Interviewer: What is the target?

Designer: It is an Acidobacteriota antitoxin with an Xre/MbcA/ParS-like toxin-binding domain, and our sequence may be just one domain. The binder is an antibody Fv.

Interviewer: The target sequence is: MTSPAAVARLVPVIAHAVAVFGDEQKATHWLSTPLPLLDNRAPAELLVTDDGIELVERTLTRIEHNIPS

The starting Fv is: VH: EVQLLESGGGLVQPGGSLRLSCAASGIDDIDDYNMYWVRQAPGKGLEWIGSIQGILFVTTYYADSAKGRFTISRDNSKNTLYLQMNSLRAEDTAVYYCARNHGSSPDEMGLWGQGTLVTVSS VL: DIQMTQSPSSLSASVGDRVTITCQASESISSNSLAWYQQKPGKAPKLLIYRASTLESGVPSRFSGSGSGTDFTLTISSLQPEDFATYYCQQRYSYPGPYWTFGGGTKVEIK

Modelled complex:
Amino acid sequence: MTSPAAVARLVPVIAHAVAVFGDEQKATHWLSTPLPLLDNRAPAELLVTDDGIELVERTLTRIEHNIPS
Amino acid sequence: EVQLLESGGGLVQPGGSLRLSCAASGIDDIDDYNMYWVRQAPGKGLEWIGSIQGILFVTTYYADSAKGRFTISRDNSKNTLYLQMNSLRAEDTAVYYCARNHGSSPDEMGLWGQGTLVTVSS
Amino acid sequence: DIQMTQSPSSLSASVGDRVTITCQASESISSNSLAWYQQKPGKAPKLLIYRASTLESGVPSRFSGSGSGTDFTLTISSLQPEDFATYYCQQRYSYPGPYWTFGGGTKVEIK
Repeated sequence: MTSPAAVARLVPVIAHAVAVFGDEQKATHWLSTPLPLLDNRAPAELLVTDDGIELVERTLTRIEHNIPS
Repeated sequence: EVQLLESGGGLVQPGGSLRLSCAASGIDDIDDYNMYWVRQAPGKGLEWIGSIQGILFVTTYYADSAKGRFTISRDNSKNTLYLQMNSLRAEDTAVYYCARNHGSSPDEMGLWGQGTLVTVSS
Repeated sequence: DIQMTQSPSSLSASVGDRVTITCQASESISSNSLAWYQQKPGKAPKLLIYRASTLESGVPSRFSGSGSGTDFTLTISSLQPEDFATYYCQQRYSYPGPYWTFGGGTKVEIK
């Protein structure tokens, strides 16, 4: 079980992913999928460090701003 | 103090199986980290065997030498990482280390256990 | 697949000497994926440097790392008796899938 401190740190990025992709299943899939733009890492692999959380957040922000309405 | 302790090594015949354990102490939850298995044959260099990556959503990766024969898992209730080794061969003889990622970087092995020796011999 | 070649495979030096160990990748790699480890006989490896040049906490300042592309260097500015060890470079290769590769090692002996 992920520690309480780790859960608190991760809630904002998970919520952001859900908001960007529109549902929990799509967000979960994205978080668990190795991505070329992340040097073939899944976002969840990066979330183990503060710098990795920041990179994932910046990535979500870029996707959010480029999604057609 | 955070420590990793491997166990389960020993003598096994070719074709046999062993399960190695890596017990973490001083760490709140091993599921919060990227974890690695690295081996070192006697008198030889270090070889990455596999890893379990990610927080909340995990992926395992394996070296070609381990694929199809070795399985990495973890049991959060025991704060323990496992390496299940099947179809063992003489070339699998090595000291097996577990390791955890560095606190500032996901790809480097910042904390290591002491190692456990596996000998595969007739 | 990326190969990591360390040079030299072994060396002998006196206390106080400047020691340079090199690690050469078969393809250009990110400096952010290059690390150096020290291993003393009978012990587990210990991380010295990550991201090619960032010194791990508690590691003496006589250790430094540099390099980019295919060529990376670990330097010990003034060798001490406790620096007798084998040194390994390591990097993460990303394609076709992730793979962690260690160099062959450099054994440092004190004269």

Numbering is sequential along each chain. Where is the site?

Designer: It spans the target's N-terminal M1 to S3, helical residues including L10, I14, L31 and A44 to L47, the D39 to R41 loop, and V48, T49 and D51. Every structure and binding change here is computed, not observed.

Interviewer: Take heavy-chain S104K with light-chain S33L. S104 grazes target T49 and D51, while S33 has no steady contact. Which way does affinity move?

Designer: Upward, in the prediction, so this becomes the template, the design that further substitutions build on. K104 still only grazes, but L33 packs against target D39 and R41. Heavy-chain P106 gains target L46, and light-chain R92 trades a hydrogen bond to D39's backbone for a salt bridge with E45. The added packing may help, though neither substitution is isolated.

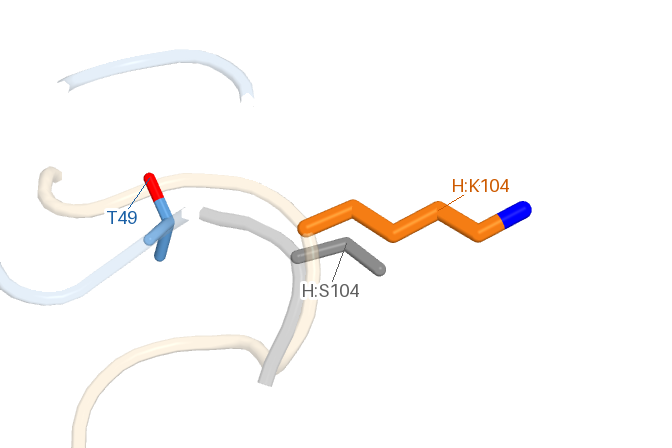
Heavy-chain S104K beside target T49, with the old side chain gray, the new one orange and target residues blue. The close-ups each come from a single predicted structure, whose polar contacts are dashed; the discussion ignores those that don't recur across predictions.

Interviewer: Heavy-chain G54 lightly touches target A44, E45 and V48. Does G54L cost us binding?

Designer: Yes, a large loss is predicted, and no reliable pose emerges. Leucine probably lacks room there, or CDR-H2 needs a backbone shape that glycine allows.

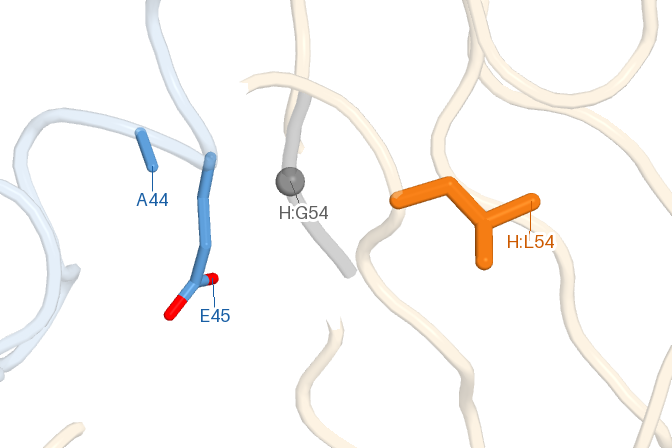
Heavy-chain G54L, overlaid on the template's pose, with target A44 and E45.

Interviewer: Heavy-chain I55 packs against target T2, L10, L47 and V48, and L56 against T2, L10 and I14. Might I55S/L56H bind more poorly?

Designer: Yes, far poorer binding is expected, with the pose uncertain. Two polar side chains would cover this largely hydrophobic patch badly, though I cannot divide the blame.

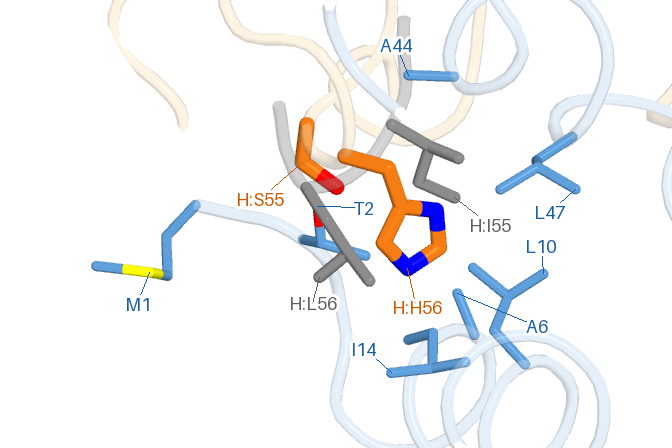
Heavy-chain I55S/L56H, overlaid on the template's pose, with target residues including T2, L10, I14 and L47.

Interviewer: Light-chain S30 brushes target D39, and R92 lies against R41 while pairing with E45. Does S30H/R92E make the binder stick better?

Designer: No, predicted binding is much worse, and the complex cannot be placed confidently. Reversing the charge would set an acid near target E45, a plausible cause, although H30 may contribute.

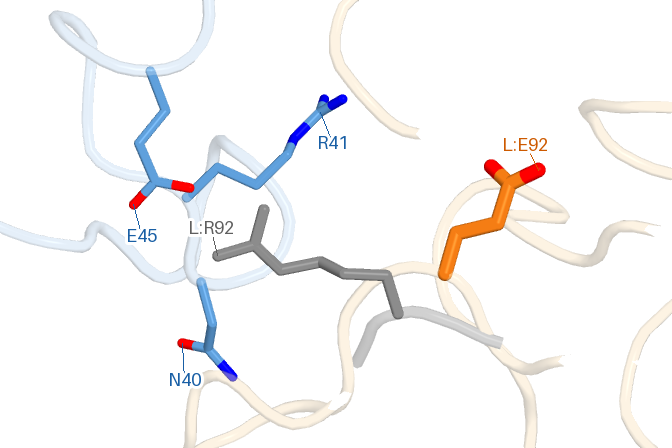
Light-chain R92E, overlaid on the template's pose, with target N40, R41 and E45.

Interviewer: Heavy-chain L56 packs against target T2, L10 and I14, and its backbone hydrogen-bonds to T2. Say what L56Y does to the interaction.

Designer: It loosens it greatly in the model. Tyrosine packs against the same residues, but that hydrogen bond goes, as does the salt bridge from light-chain R51 to target D51. Perhaps the bulkier ring shifts how the Fv sits.

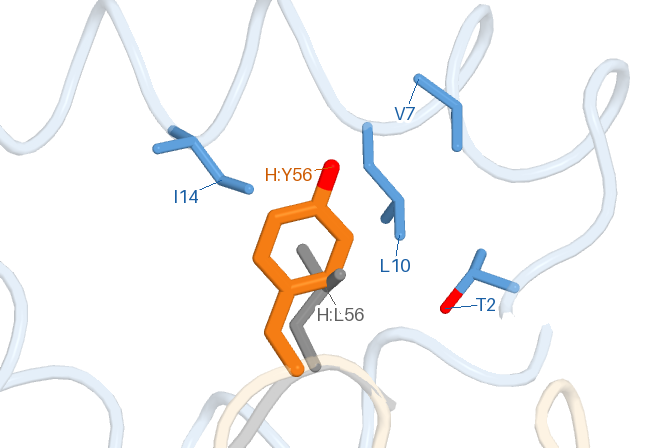
Heavy-chain L56Y with target T2, V7, L10 and I14.

Interviewer: Heavy-chain D107 forms a salt bridge with target R41, and light-chain P98 has no steady contact. Does D107H with P98F make the association less stable?

Designer: Yes, it is predicted to be far less stable, without a dependable pose. Histidine cannot supply the negative charge that complements target R41, and losing proline may also reshape CDR-L3.

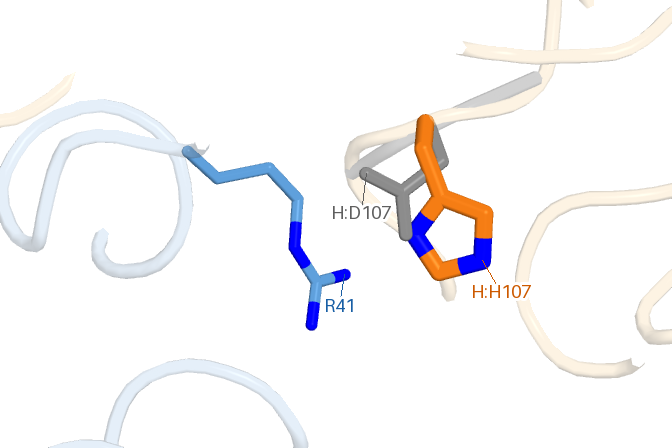
Heavy-chain D107H, overlaid on the template's pose, with target R41.

Interviewer: Back to heavy-chain L56, against target T2, L10 and I14. Where does L56Q take affinity?

Designer: Sharply downward in the prediction, leaving no trustworthy pose. Glutamine is close to leucine in size, so polarity looks like the problem: its amide would sit among hydrocarbon side chains.

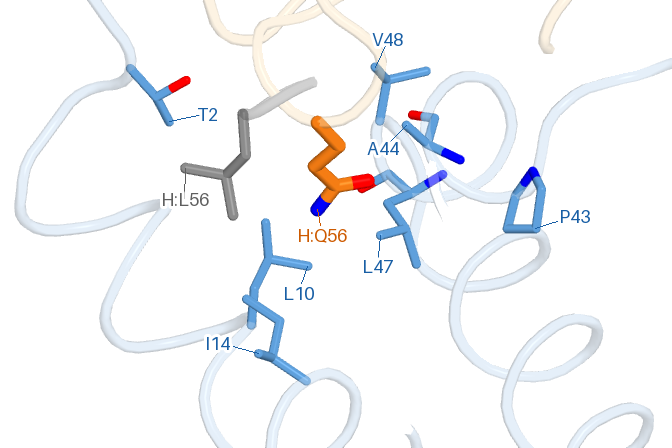
Heavy-chain L56Q, overlaid on the template's pose, with target residues including T2, L10 and I14.

Interviewer: Heavy-chain D29 rests against target S3. Does D29S cost anything?

Designer: No, it gains predicted binding and becomes the template. Serine keeps that contact and hydrogen-bonds to target M1's backbone, while heavy-chain L56 loses target I14. The gain could reflect that bond or the removal of a charge from an acid-rich CDR-H1.

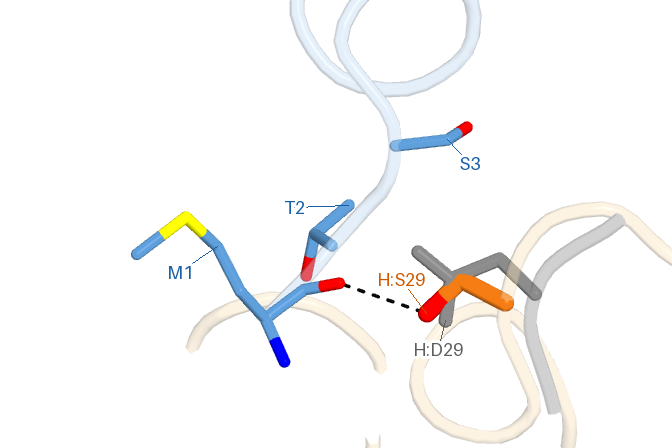
Heavy-chain D29S with target M1, T2 and S3.

Interviewer: Heavy-chain N34 hydrogen-bonds to target E45's backbone and packs against V48. Light-chain S94 just brushes N40. Might N34H with S94T bind more poorly?

Designer: No, it should bind better by the model, and both carry into the template. H34 keeps asparagine's contacts and adds packing against target E45, while T94 hydrogen-bonds to N40's backbone. CDR-H2 also resettles: heavy-chain I55 moves its backbone bond from target A44 to T2, and L56 leaves T2 and L10 for L31. The ring may fill the space better, but the substitutions share the credit.

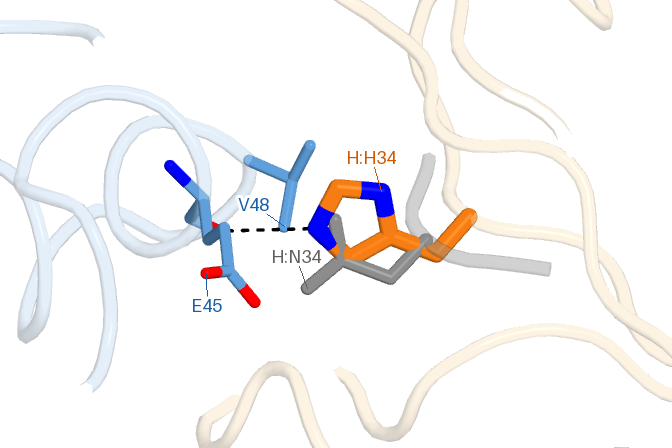
Heavy-chain N34H with target E45 and V48.

Interviewer: Heavy-chain L56 now lies against target L31 and A44, and light-chain R92 still meets R41 and E45. Does L56R with R92I improve the grip?

Designer: No, modelled binding is far worse, and the pose is unresolved. One substitution brings charge to a nonpolar surface and the other removes a salt bridge. Either could be enough.

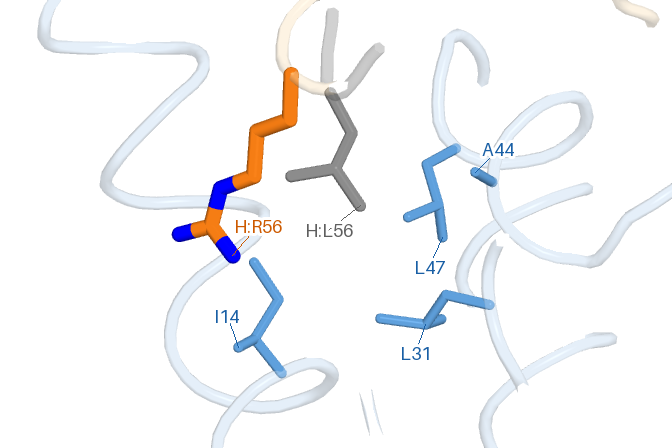
Heavy-chain L56R, overlaid on the template's pose, with target I14, L31, A44 and L47.

Interviewer: Heavy-chain Q53 hydrogen-bonds and packs with target E45, while N101 skims V48 and T49. Say what Q53Y/N101Y does.

Designer: It loosens the predicted interaction. Y53 keeps glutamine's contacts, and Y101 packs against target V48 and T49 and bonds to V48's backbone. However, heavy-chain S29 and I55 lose their bonds to the target's N-terminus, and H34 stops packing against E45. The rings may displace their neighbours, but such mixed changes give no clear explanation.

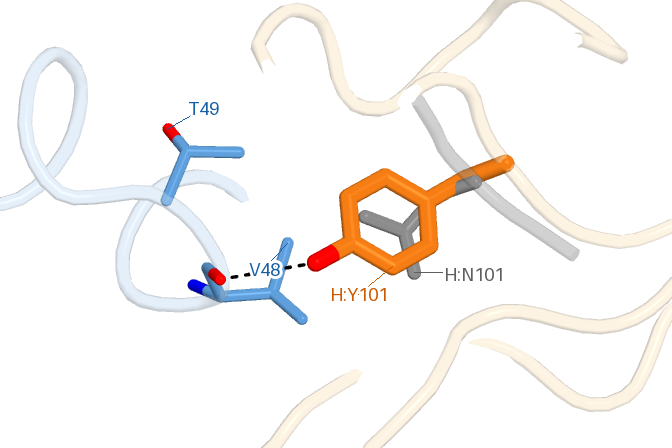
Heavy-chain N101Y with target V48 and T49.

Interviewer: Heavy-chain S29 bonds to target M1's backbone and touches S3. Does S29T destabilize the association?

Designer: No, computed stability is about the same, and the template keeps serine. Threonine touches target S3 but lacks the bond to M1. That suggests the earlier gain owes more to removing aspartate than to adding a hydrogen bond.

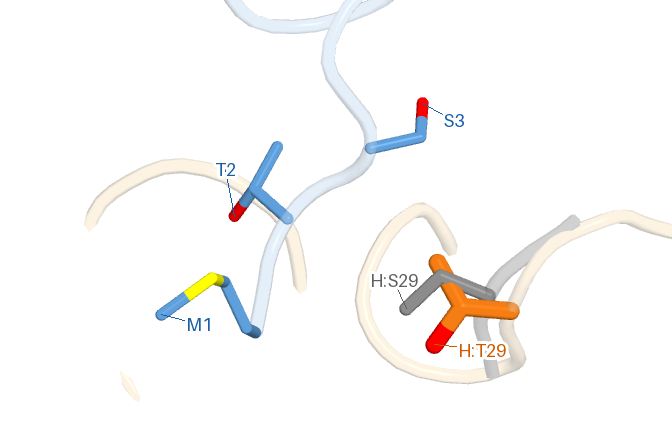
Heavy-chain S29T with target M1, T2 and S3.

Interviewer: Heavy-chain F57 packs against target T28, L31, S32 and A44, and light-chain P98 now grazes E45. Which way does affinity go with F57Y and P98R?

Designer: Steeply downward, as predicted affinity goes. R98 forms a salt bridge with target E45, but Y57 retains only A44. Heavy-chain L56 also loses target L31, and light-chain R92 loses R41. The hydroxyl may fit poorly, or arginine may disturb CDR-L3.

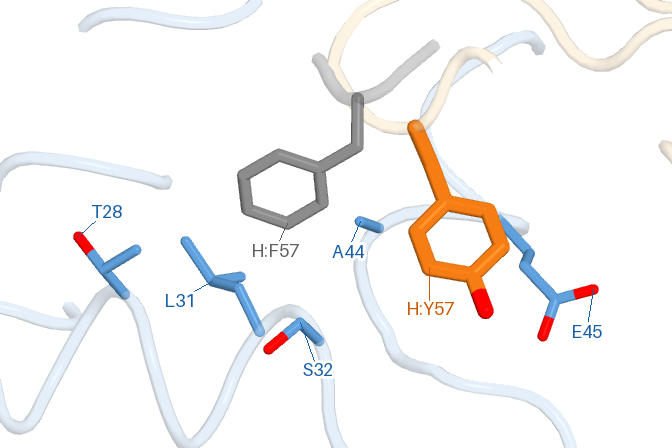
Heavy-chain F57Y with target T28, L31, S32, A44 and E45.

Interviewer: Light-chain T94 hydrogen-bonds to target N40's backbone. Is there a cost to T94A?

Designer: No, predicted binding holds, and the template keeps threonine. Alanine simply packs against target N40, so the bond seems dispensable. That hints, without proving it, that heavy-chain N34H matters more in the earlier pair.

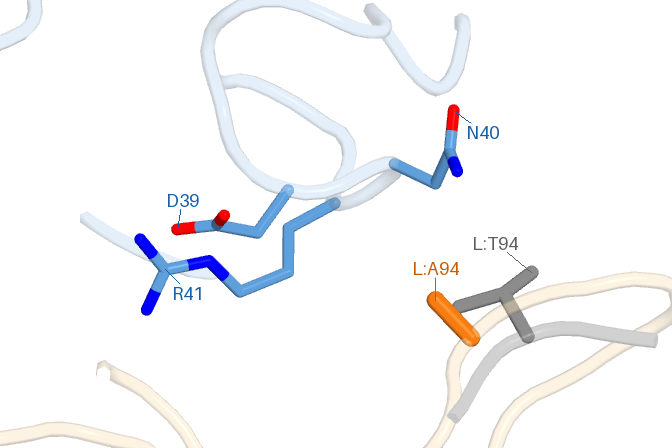
Light-chain T94A with target D39, N40 and R41.

Interviewer: Heavy-chain F57 covers target T28, L31, S32 and A44, and light-chain S30 now hydrogen-bonds to D39. Might F57D with S30R bind more poorly?

Designer: Yes, poorer binding is expected. D57 only grazes target A44, and R30 finds no steady partner despite the opposite charge on target D39. Both positions give up contacts, so both may contribute.

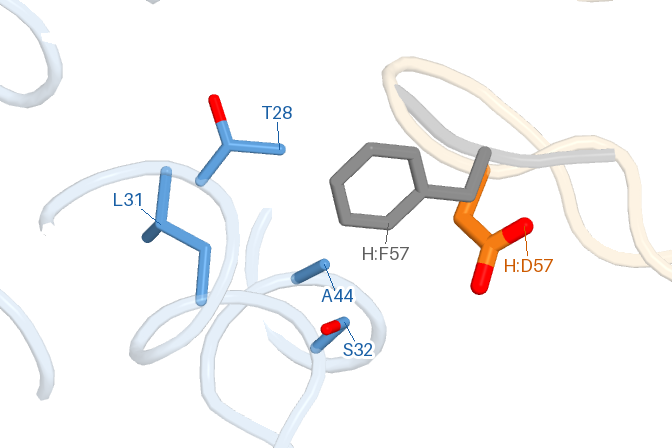
Heavy-chain F57D with target T28, L31, S32 and A44.

Interviewer: Heavy-chain K104 skims target T49 and D51, and light-chain P98 skims E45. Does K104Y with P98H make the binder stick better?

Designer: No, predicted binding is much worse. Y104 packs against target D51, while H98 has no steady contact. Heavy-chain I55 loses its bond to target T2, and L56 loses L31. Lysine's charge near D51 or proline's rigidity may matter, but the contacts cannot settle which.

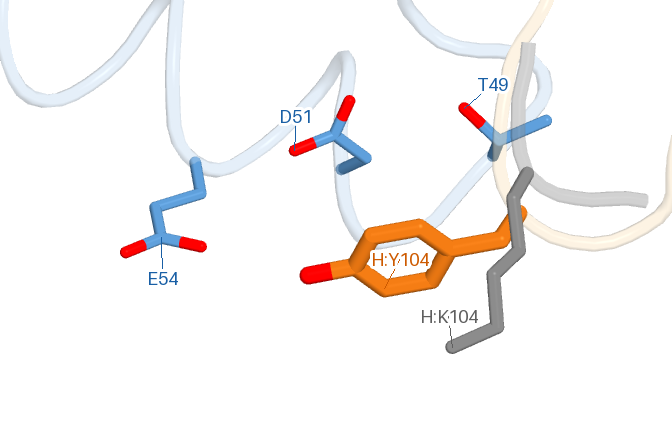
Heavy-chain K104Y with target T49, D51 and E54.

Interviewer: Light-chain R92 packs against target R41 and pairs with E45. Say what R92G does.

Designer: It greatly loosens the modelled interaction, and no convincing pose remains. This isolates the position. Glycine offers neither reach nor charge, and the glutamate and isoleucine variants also fit a need for arginine here.

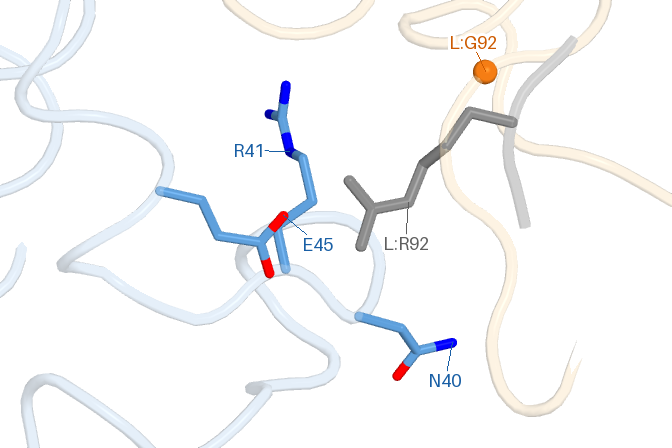
Light-chain R92G, overlaid on the template's pose, with target N40, R41 and E45.

Interviewer: Which design comes out best overall?

Designer: The one carrying heavy-chain D29S/N34H/S104K and light-chain S33L/S94T. It is predicted to bind far better than the start, with a confidently modelled interface.

Its sequence is: VH: EVQLLESGGGLVQPGGSLRLSCAASGIDSIDDYHMYWVRQAPGKGLEWIGSIQGILFVTTYYADSAKGRFTISRDNSKNTLYLQMNSLRAEDTAVYYCARNHGKSPDEMGLWGQGTLVTVSS VL: DIQMTQSPSSLSASVGDRVTITCQASESISSNLLAWYQQKPGKAPKLLIYRASTLESGVPSRFSGSGSGTDFTLTISSLQPEDFATYYCQQRYTYPGPYWTFGGGTKVEIK

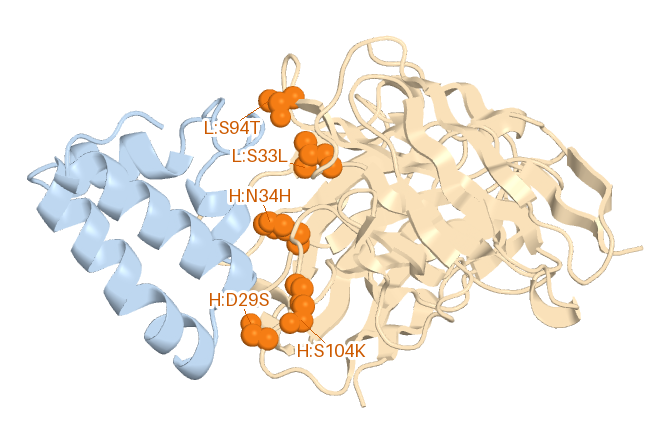
The whole final complex, with the target pale blue, the binder pale orange and side chains that differ from the start as orange spheres.

Interviewer: What does this target want from a binder?

Designer: The predictions favor a compact, hydrophobic CDR-H2: heavy-chain G54 with no side chain, I55 against target L10, L47 and V48, and L56 and F57 against L31 and A44. They also favor complementary charges, with light-chain R92 meeting target E45 and heavy-chain D107 meeting R41.

Around that core, they favor a small neutral residue at heavy-chain 29, beside D31 and D32, which hydrogen-bond to the target's N-terminus. Heavy-chain H34 and K104 and light-chain L33 belong to favored pairs, while light-chain 94 accepts threonine or alanine.

They argue against bulk at heavy-chain 54, polar or larger residues at 56, and removing light-chain R92. Replacing heavy-chain I55, F57 or D107, or light-chain S30 or P98, also looks risky, though that evidence comes only from paired substitutions.